The chemical problem at this site was how to cover a greasy patch while accommodating the charges around it. The target, a bacterial CbbQ/NirQ/NorQ/GpvN family protein, presented a helical phenylalanine and a strand methionine amid acidic and basic side chains, which give up their water reluctantly. The binder was a nanobody. All structures and binding effects described here came from computation, and none was measured.

The target sequence was: MTKEFATAFAQRWVESWNAHDLEKTLSFYSEDFIIETPMALLLYPQSGGTVVGKSEVSKYWAIGLKKNPHLRFELLDVLVGVNSLGIHLFNASSNKKSIELMCFNSDMKVHKSIAIYAE

The nanobody started as: EVQLVESGGRLVRTGGSLRLSCAASGDTSSIRIVGWFRQAPGKEREVVAEIRAVDGDTWHADFVKGRFTISRDNAKNTVYLQMNSLKPEDTAVYYCAALSSRGDGPPTDHWGQGTQVTVSS

Predicted starting complex, target first:
Amino acid sequence: MTKEFATAFAQRWVESWNAHDLEKTLSFYSEDFIIETPMALLLYPQSGGTVVGKSEVSKYWAIGLKKNPHLRFELLDVLVGVNSLGIHLFNASSNKKSIELMCFNSDMKVHKSIAIYAE
Amino acid sequence: EVQLVESGGRLVRTGGSLRLSCAASGDTSSIRIVGWFRQAPGKEREVVAEIRAVDGDTWHADFVKGRFTISRDNAKNTVYLQMNSLKPEDTAVYYCAALSSRGDGPPTDHWGQGTQVTVSS
Repeated sequence: MTKEFATAFAQRWVESWNAHDLEKTLSFYSEDFIIETPMALLLYPQSGGTVVGKSEVSKYWAIGLKKNPHLRFELLDVLVGVNSLGIHLFNASSNKKSIELMCFNSDMKVHKSIAIYAE
Repeated sequence: EVQLVESGGRLVRTGGSLRLSCAASGDTSSIRIVGWFRQAPGKEREVVAEIRAVDGDTWHADFVKGRFTISRDNAKNTVYLQMNSLKPEDTAVYYCAALSSRGDGPPTDHWGQGTQVTVSS
């Protein structure tokens, strides 16, 4: 993953979340993608913290946006891997930092992501 | 190997319009994303717009929304940037770039040499 394209992706991703545009946000991901996040343990407990596929993730994210209608991310940094990137974020509505680790397939869609939160 | 050639940059007046072209050649089937970037004097390079090959999905930076439109012609292996309502702050060198991948290693980027756009008051 190159720095310029990774930075552009992170900006698009943050913009889609800040617009609360679930359809646009889902468009970054493959049909069978997997997310692992502590927030799904809380907001979508039947998942056990892992949500698979666009249908289930759409339901989980809809719950999250409804419970946090003032969600706004600020992009702090972008770190690049071979076929992956890390987005360091600040959530202004919760005053918390997090990292979103994302792994890309050959079509440059996210097929797995891992969210990691500060305290 | 992917090669990119930009064209269409010139001097225009504030409020004018301009279309940039980016012709791709070589291993064009490996291209996954094409983007327009710009760099004004003394500033860092910034992304303007992107188009994804697999689905044709487009994105435009907030500072150009409603004024610039990225598009493509797959038959010509060409990506365009339509620039309307131009402002002096749009003055920059505009670069076409492609992110290429075959899935068996790290993606690589490819850059054109740039085309100068100058917007006069």

Numbering ran sequentially along each chain, without an antibody scheme. In the starting model, binder Ile33 and Leu99 lay against target Phe5 and Met108, while acidic CDR2 residues paired with target Arg12, Lys24 and Lys109. Each round edited the template, meaning the best design so far, and was judged against it.

Round one, p.Asp109Arg, was predicted to impair binding severely. This CDR3 aspartate had rested on target Thr2 and Phe5, close to the like charge of Glu4. Arginine kept those contacts and formed a salt bridge with Glu4, although binder Pro107 lost target Met108. The attractive new charge pair made the size of the penalty hard to explain.

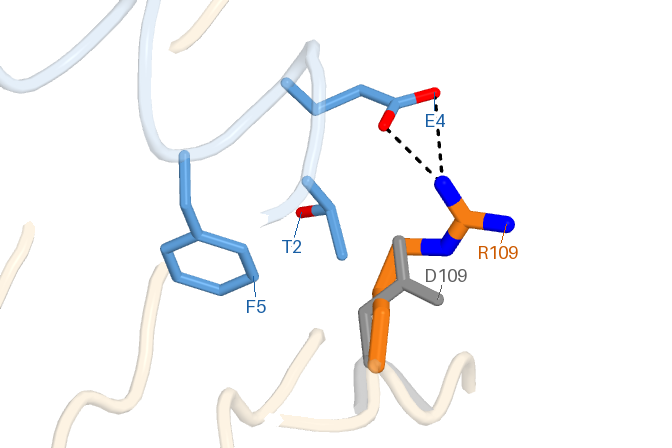
The p.Asp109Arg edit, with the old side chain gray, the new one orange, and target Thr2, Glu4 and Phe5 blue. The close-ups each come from a single predicted structure, whose polar contacts are dashed; the text goes by what most predictions agree on, which may be fewer bonds.

In round two, p.Arg32Lys left predicted affinity essentially unchanged. The CDR1 arginine had hydrogen-bonded to the backbone of target Ser106 and leaned on Met108. Lysine touched both and replaced the hydrogen bond with a salt bridge to target Asp107, apparently an even trade. The template kept arginine.

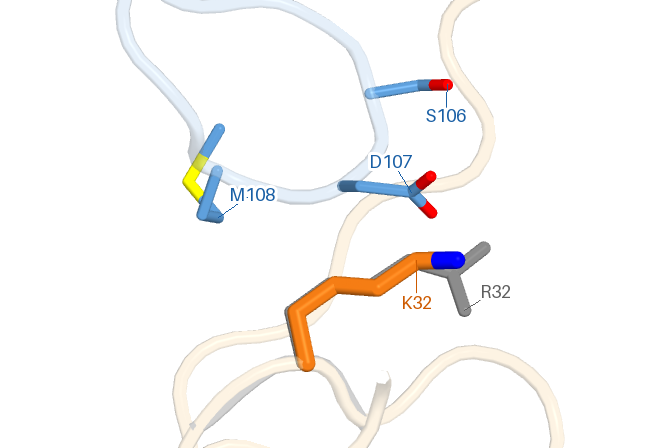
The p.Arg32Lys edit beside target Ser106, Asp107 and Met108.

Round three tried p.Pro106Ala, which the calculation neither favored nor disfavored. Alanine gave up most of this CDR3 proline's contact with target Val82, while binder Phe37 gained target Ala8. The Val82 contact seemed dispensable, but the edit was not adopted.

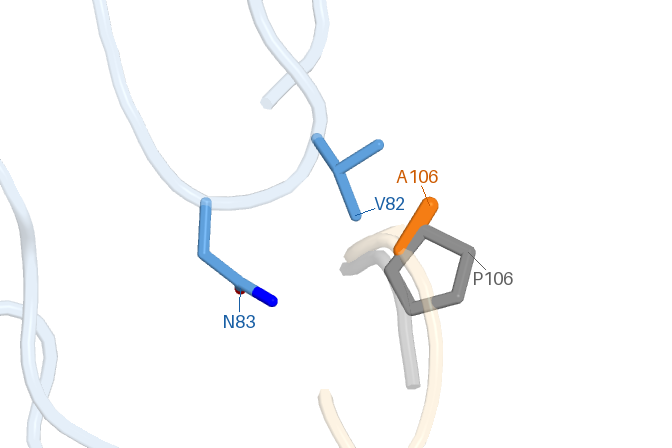
The p.Pro106Ala edit near target Val82 and Asn83.

Next came p.Gly35Pro/p.Thr58Val, expected to reduce affinity. Proline in CDR1 reached target Phe5, which glycine had only grazed, but binder Phe37 lost that same ring. In CDR2, valine preserved the backbone hydrogen bond to target Lys24. Crowding around Phe5 was plausible, though neither edit was tested alone.

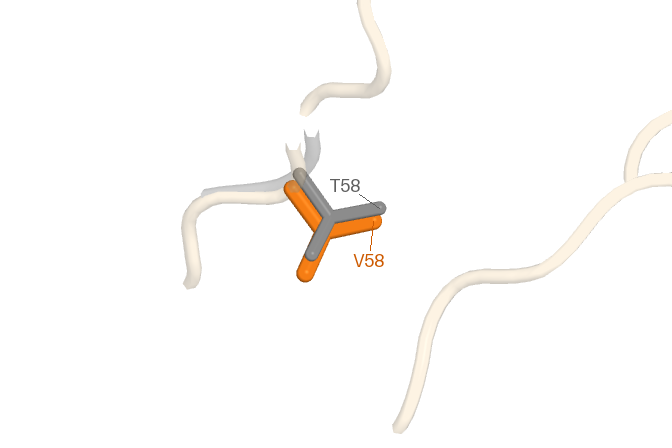
The p.Thr58Val edit, with no target residue near enough to be drawn.

In round five, p.Arg32Thr/p.Asp109Leu was strongly disfavored by the calculation. The nanobody could no longer be placed reliably, so its new contacts were unknown. The pair removed both the arginine that had held target Ser106 and Met108 and the aspartate beside target Thr2 and Phe5, and either loss could have mattered.

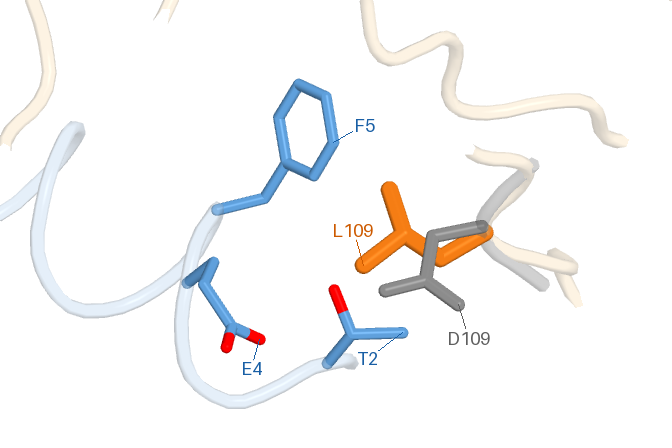
The p.Asp109Leu edit, overlaid on the earlier pose, near target Thr2, Glu4 and Phe5.

Round six, p.Trp59Gln/p.Ser101Ile, was predicted to improve binding. The CDR2 tryptophan had lain on target Arg12 and hydrogen-bonded to Glu15. Glutamine kept Arg12, reached target Lys24 and Phe28, and hydrogen-bonded to Ser27, as binder Asp57 now did too. In CDR3, isoleucine settled against target Ser106 and Met108, which serine had hardly reached. These gains apparently outweighed a lost salt bridge between binder Glu50 and target Arg12. Both edits entered the template.

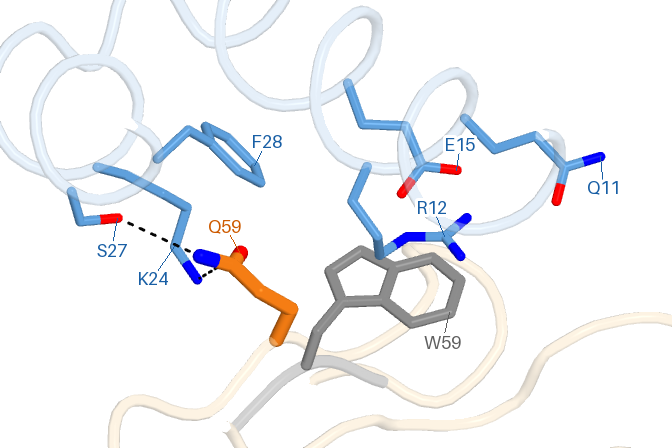
The p.Trp59Gln edit among target Arg12, Glu15, Lys24, Ser27 and Phe28.

With p.Glu50Leu/p.Pro107Phe, round seven was expected to reduce affinity sharply. Binder position 50 made little contact before or after. In CDR3, phenylalanine extended proline's contact with target Met1 to Asn83, Ser106 and Met108. However, binder Arg32 lost Met108, and binder Asp57 and Gln59 lost their hydrogen bonds to target Ser27. A local gain may have unsettled the wider interface.

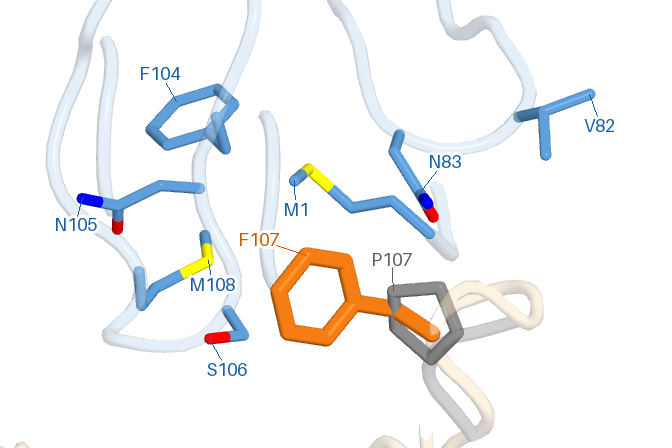
The p.Pro107Phe edit with target Met1, Asn83, Ser106 and Met108.

Round eight combined p.Arg32Lys/p.Asp55Glu and was disfavored by the calculation. Lysine again paired with target Asp107, giving up arginine's hold on Ser106 and Met108, while the longer CDR2 acid lost its salt bridge to target Lys109. Lysine alone had been neutral, albeit on an earlier template, so suspicion fell on glutamate.

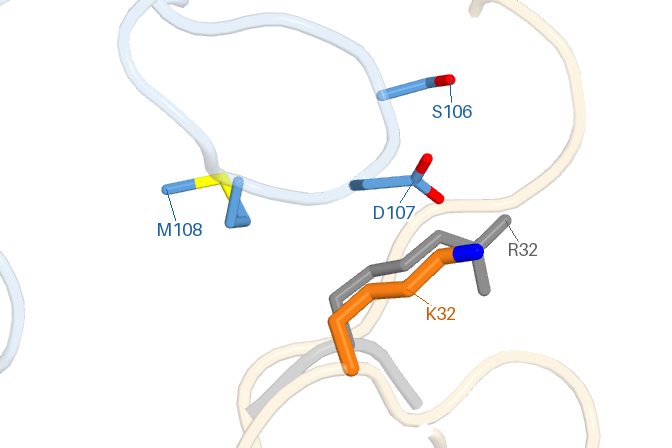
The p.Arg32Lys edit facing target Ser106, Asp107 and Met108.

In round nine, p.Gln59Trp was predicted to impair binding. Tryptophan recovered its hydrogen bond to target Glu15 but surrendered Lys24, Ser27 and Phe28, and binder Asp57 also let go of Ser27. Binder Arg52 again sat near the like charge of target Arg12. In this setting, then, glutamine made a contribution of its own.

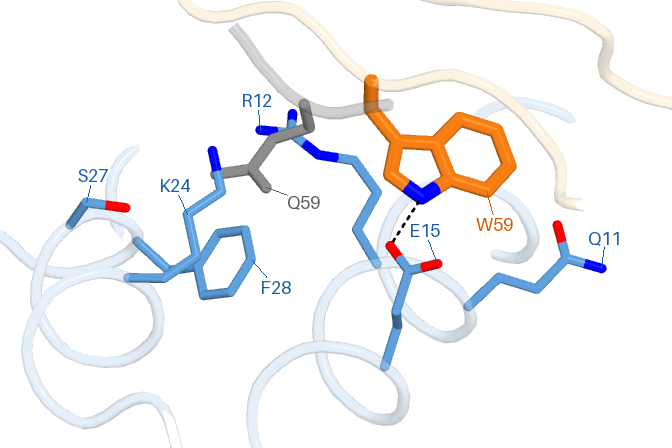
The p.Gln59Trp edit among target Arg12, Glu15, Lys24, Ser27 and Phe28.

Round ten, p.Arg52Tyr, was expected to enhance affinity. This CDR2 arginine had hydrogen-bonded to the backbone of target Ser27, but had also pressed its positive charge against target Lys109. Tyrosine gave up that bond and lay against Lys109 and neighboring Met108. Exchanging repulsion for aromatic packing probably helped, and Tyr52 joined the template.

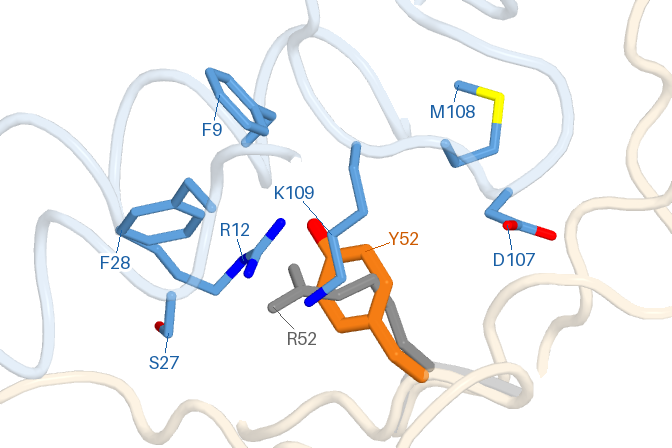
The p.Arg52Tyr edit with target Arg12, Ser27, Met108 and Lys109.

Then p.Tyr52Phe was disfavored by the calculation. Without its hydroxyl, the ring kept target Lys109 but lost Met108, and binder Asp57 switched from target Ser27 to Lys109. The hydroxyl may have helped position the ring, although it had no modelled hydrogen bond to the target in this template.

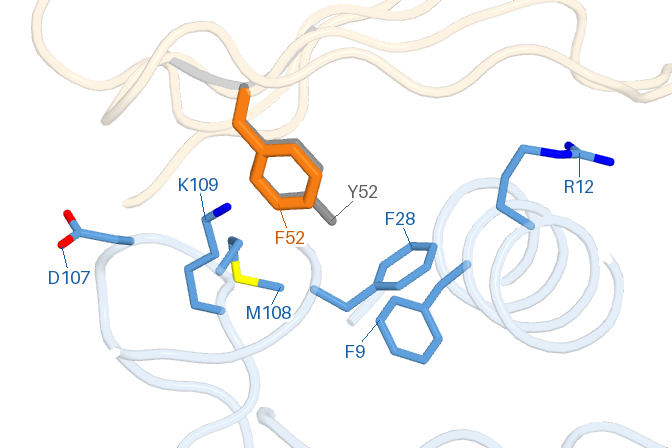
The p.Tyr52Phe edit near target Arg12, Met108 and Lys109.

For p.Asp109His, in round twelve, the expectation was greatly reduced affinity. Histidine retained the hydrogen bond that aspartate now made to target Thr2, along with the packing against Thr2 and Phe5. Farther away, binder Asp57 traded target Ser27 for Lys109, and binder Asp62 lost a backbone hydrogen bond to target Glu15. The local contacts did not explain the penalty.

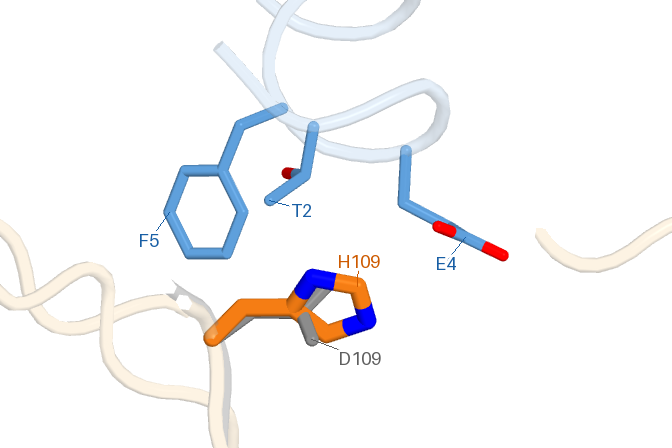
The p.Asp109His edit beside target Thr2, Glu4 and Phe5.

Round thirteen, p.Arg32Asp, was predicted to impair binding drastically. No dependable arrangement of the complex emerged. Arginine had engaged target Ser106 and Met108, on either side of Asp107, so a short acid probably both lacked reach and met repulsion. That reading also fitted the earlier tolerance of lysine.

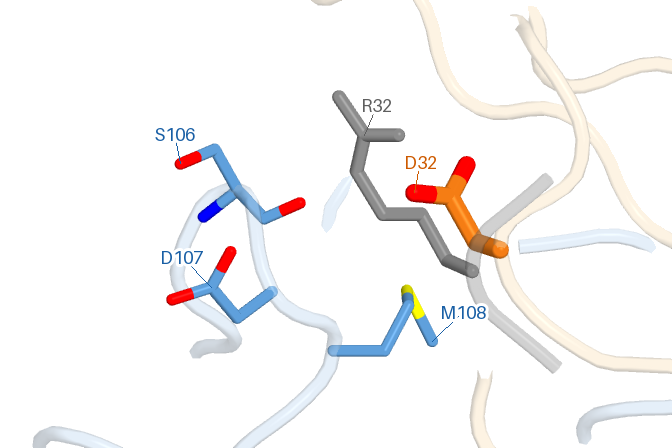
The p.Arg32Asp edit with target Ser106, Asp107 and Met108.

In round fourteen, p.Leu99Lys/p.Asp109Ala was heavily disfavored by the calculation, and the binding geometry was again uncertain. The CDR3 leucine had covered target Phe5 and Met108, where burying a charge would likely be costly. Alanine, meanwhile, lacked the carboxylate that had sat beside target Thr2. The two effects could not be separated.

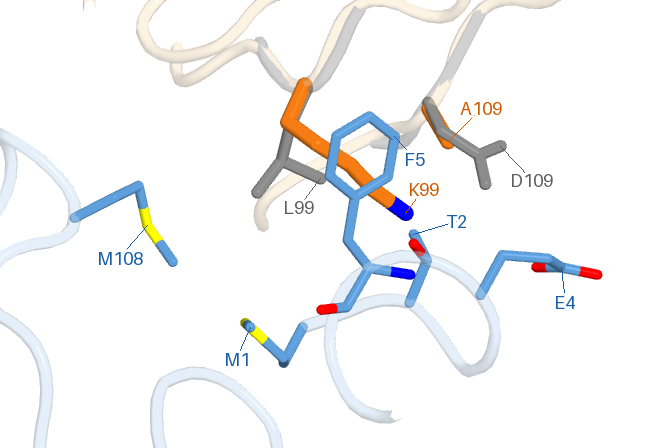
The p.Leu99Lys/p.Asp109Ala edits, overlaid on the earlier pose, near target Thr2, Phe5 and Met108.

Round fifteen brought p.Asp55Arg/p.Ala97Ser, expected to reduce affinity steeply. The model offered no trustworthy placement from which to read contacts. Arginine reversed the charge that had paired with target Lys109, and serine added polarity where CDR3 had touched target Phe5. Either could have been responsible.

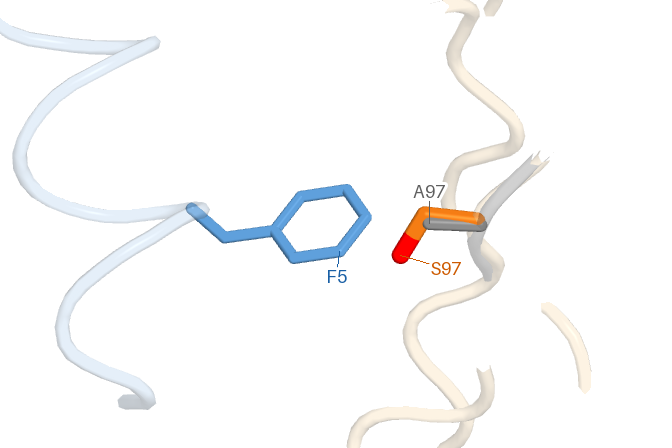
The p.Ala97Ser edit, overlaid on the earlier pose, beside target Phe5.

Round sixteen brought p.Asp57Asn/p.Gln59Trp, predicted to improve binding. Asparagine kept aspartate's hydrogen bond to target Ser27 and added one to Lys24. Tryptophan left target Ser27 and Phe28 to lie along Gln11 and Arg12. Binder Tyr52 also gained hydrogen bonds to target Arg12 and the Met108 backbone. Tryptophan had been disfavored alongside binder Arg52 and Asp57, so either its new neighbors suited it or asparagine outweighed its cost. Both edits were carried forward.

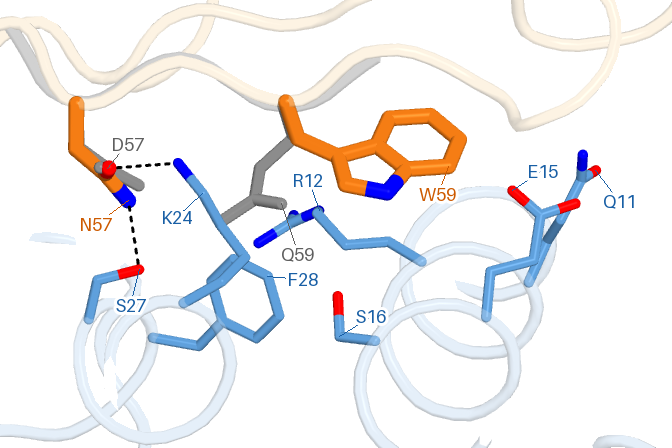
The p.Asp57Asn/p.Gln59Trp edits among target Gln11, Arg12, Lys24 and Ser27.

In round seventeen, p.Gly35Leu/p.Tyr52Val was strongly disfavored by the calculation. Valine lost tyrosine's hydrogen bonds and packing, only brushing target Asp107 and Lys109. Leucine reached target Phe5 while binder Phe37 lost it, echoing the proline edit at this position. Both changes may have contributed.

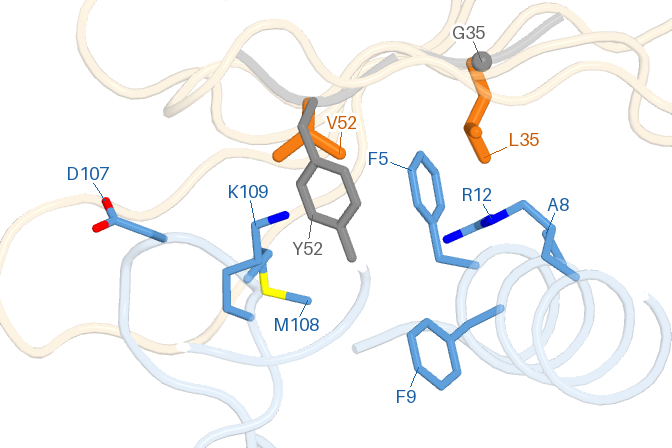
The p.Gly35Leu/p.Tyr52Val edits with target Phe5, Arg12, Met108 and Lys109.

The best design was therefore the template from round sixteen, predicted to bind far better than the start, with a confidently modelled interface. It carried p.Arg52Tyr/p.Asp57Asn/p.Ser101Ile, position 59 having returned to tryptophan.

Its sequence was: EVQLVESGGRLVRTGGSLRLSCAASGDTSSIRIVGWFRQAPGKEREVVAEIYAVDGNTWHADFVKGRFTISRDNAKNTVYLQMNSLKPEDTAVYYCAALSIRGDGPPTDHWGQGTQVTVSS

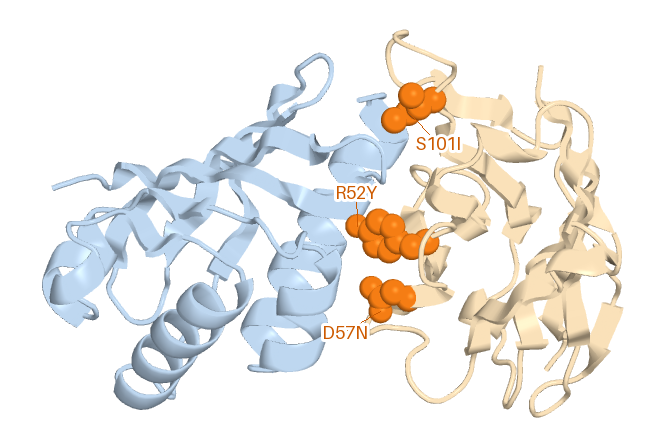
The whole final complex, with the target pale blue, the binder pale orange, and side chains that differ from the start as orange spheres.

So what did this target want from a binder? The predictions favored a nonpolar cover over target Phe5 and Met108, supplied by binder Ile33, Phe37, Ala97, Leu99 and Ile101. Around it, they favored a positive side chain at binder position 32 near target Asp107, aspartate at 55 facing target Lys109, and aspartate at 109 beside target Thr2. At binder position 52 they preferred tyrosine, an uncharged ring able to hydrogen-bond between target Arg12 and Lys109. Binder positions 57 and 59 were best judged together, with asparagine and tryptophan the preferred pair alongside Tyr52.

The calculations disfavored replacing binder Asp109, making position 32 acidic, or removing the Tyr52 hydroxyl. Less certainly, because those edits came in pairs, they argued against enlarging binder Gly35 or Pro107, altering Asp55, or putting polar groups at 97 and 99. Throughout, a new contact had to be weighed against whatever the rest of the modelled interface gave up.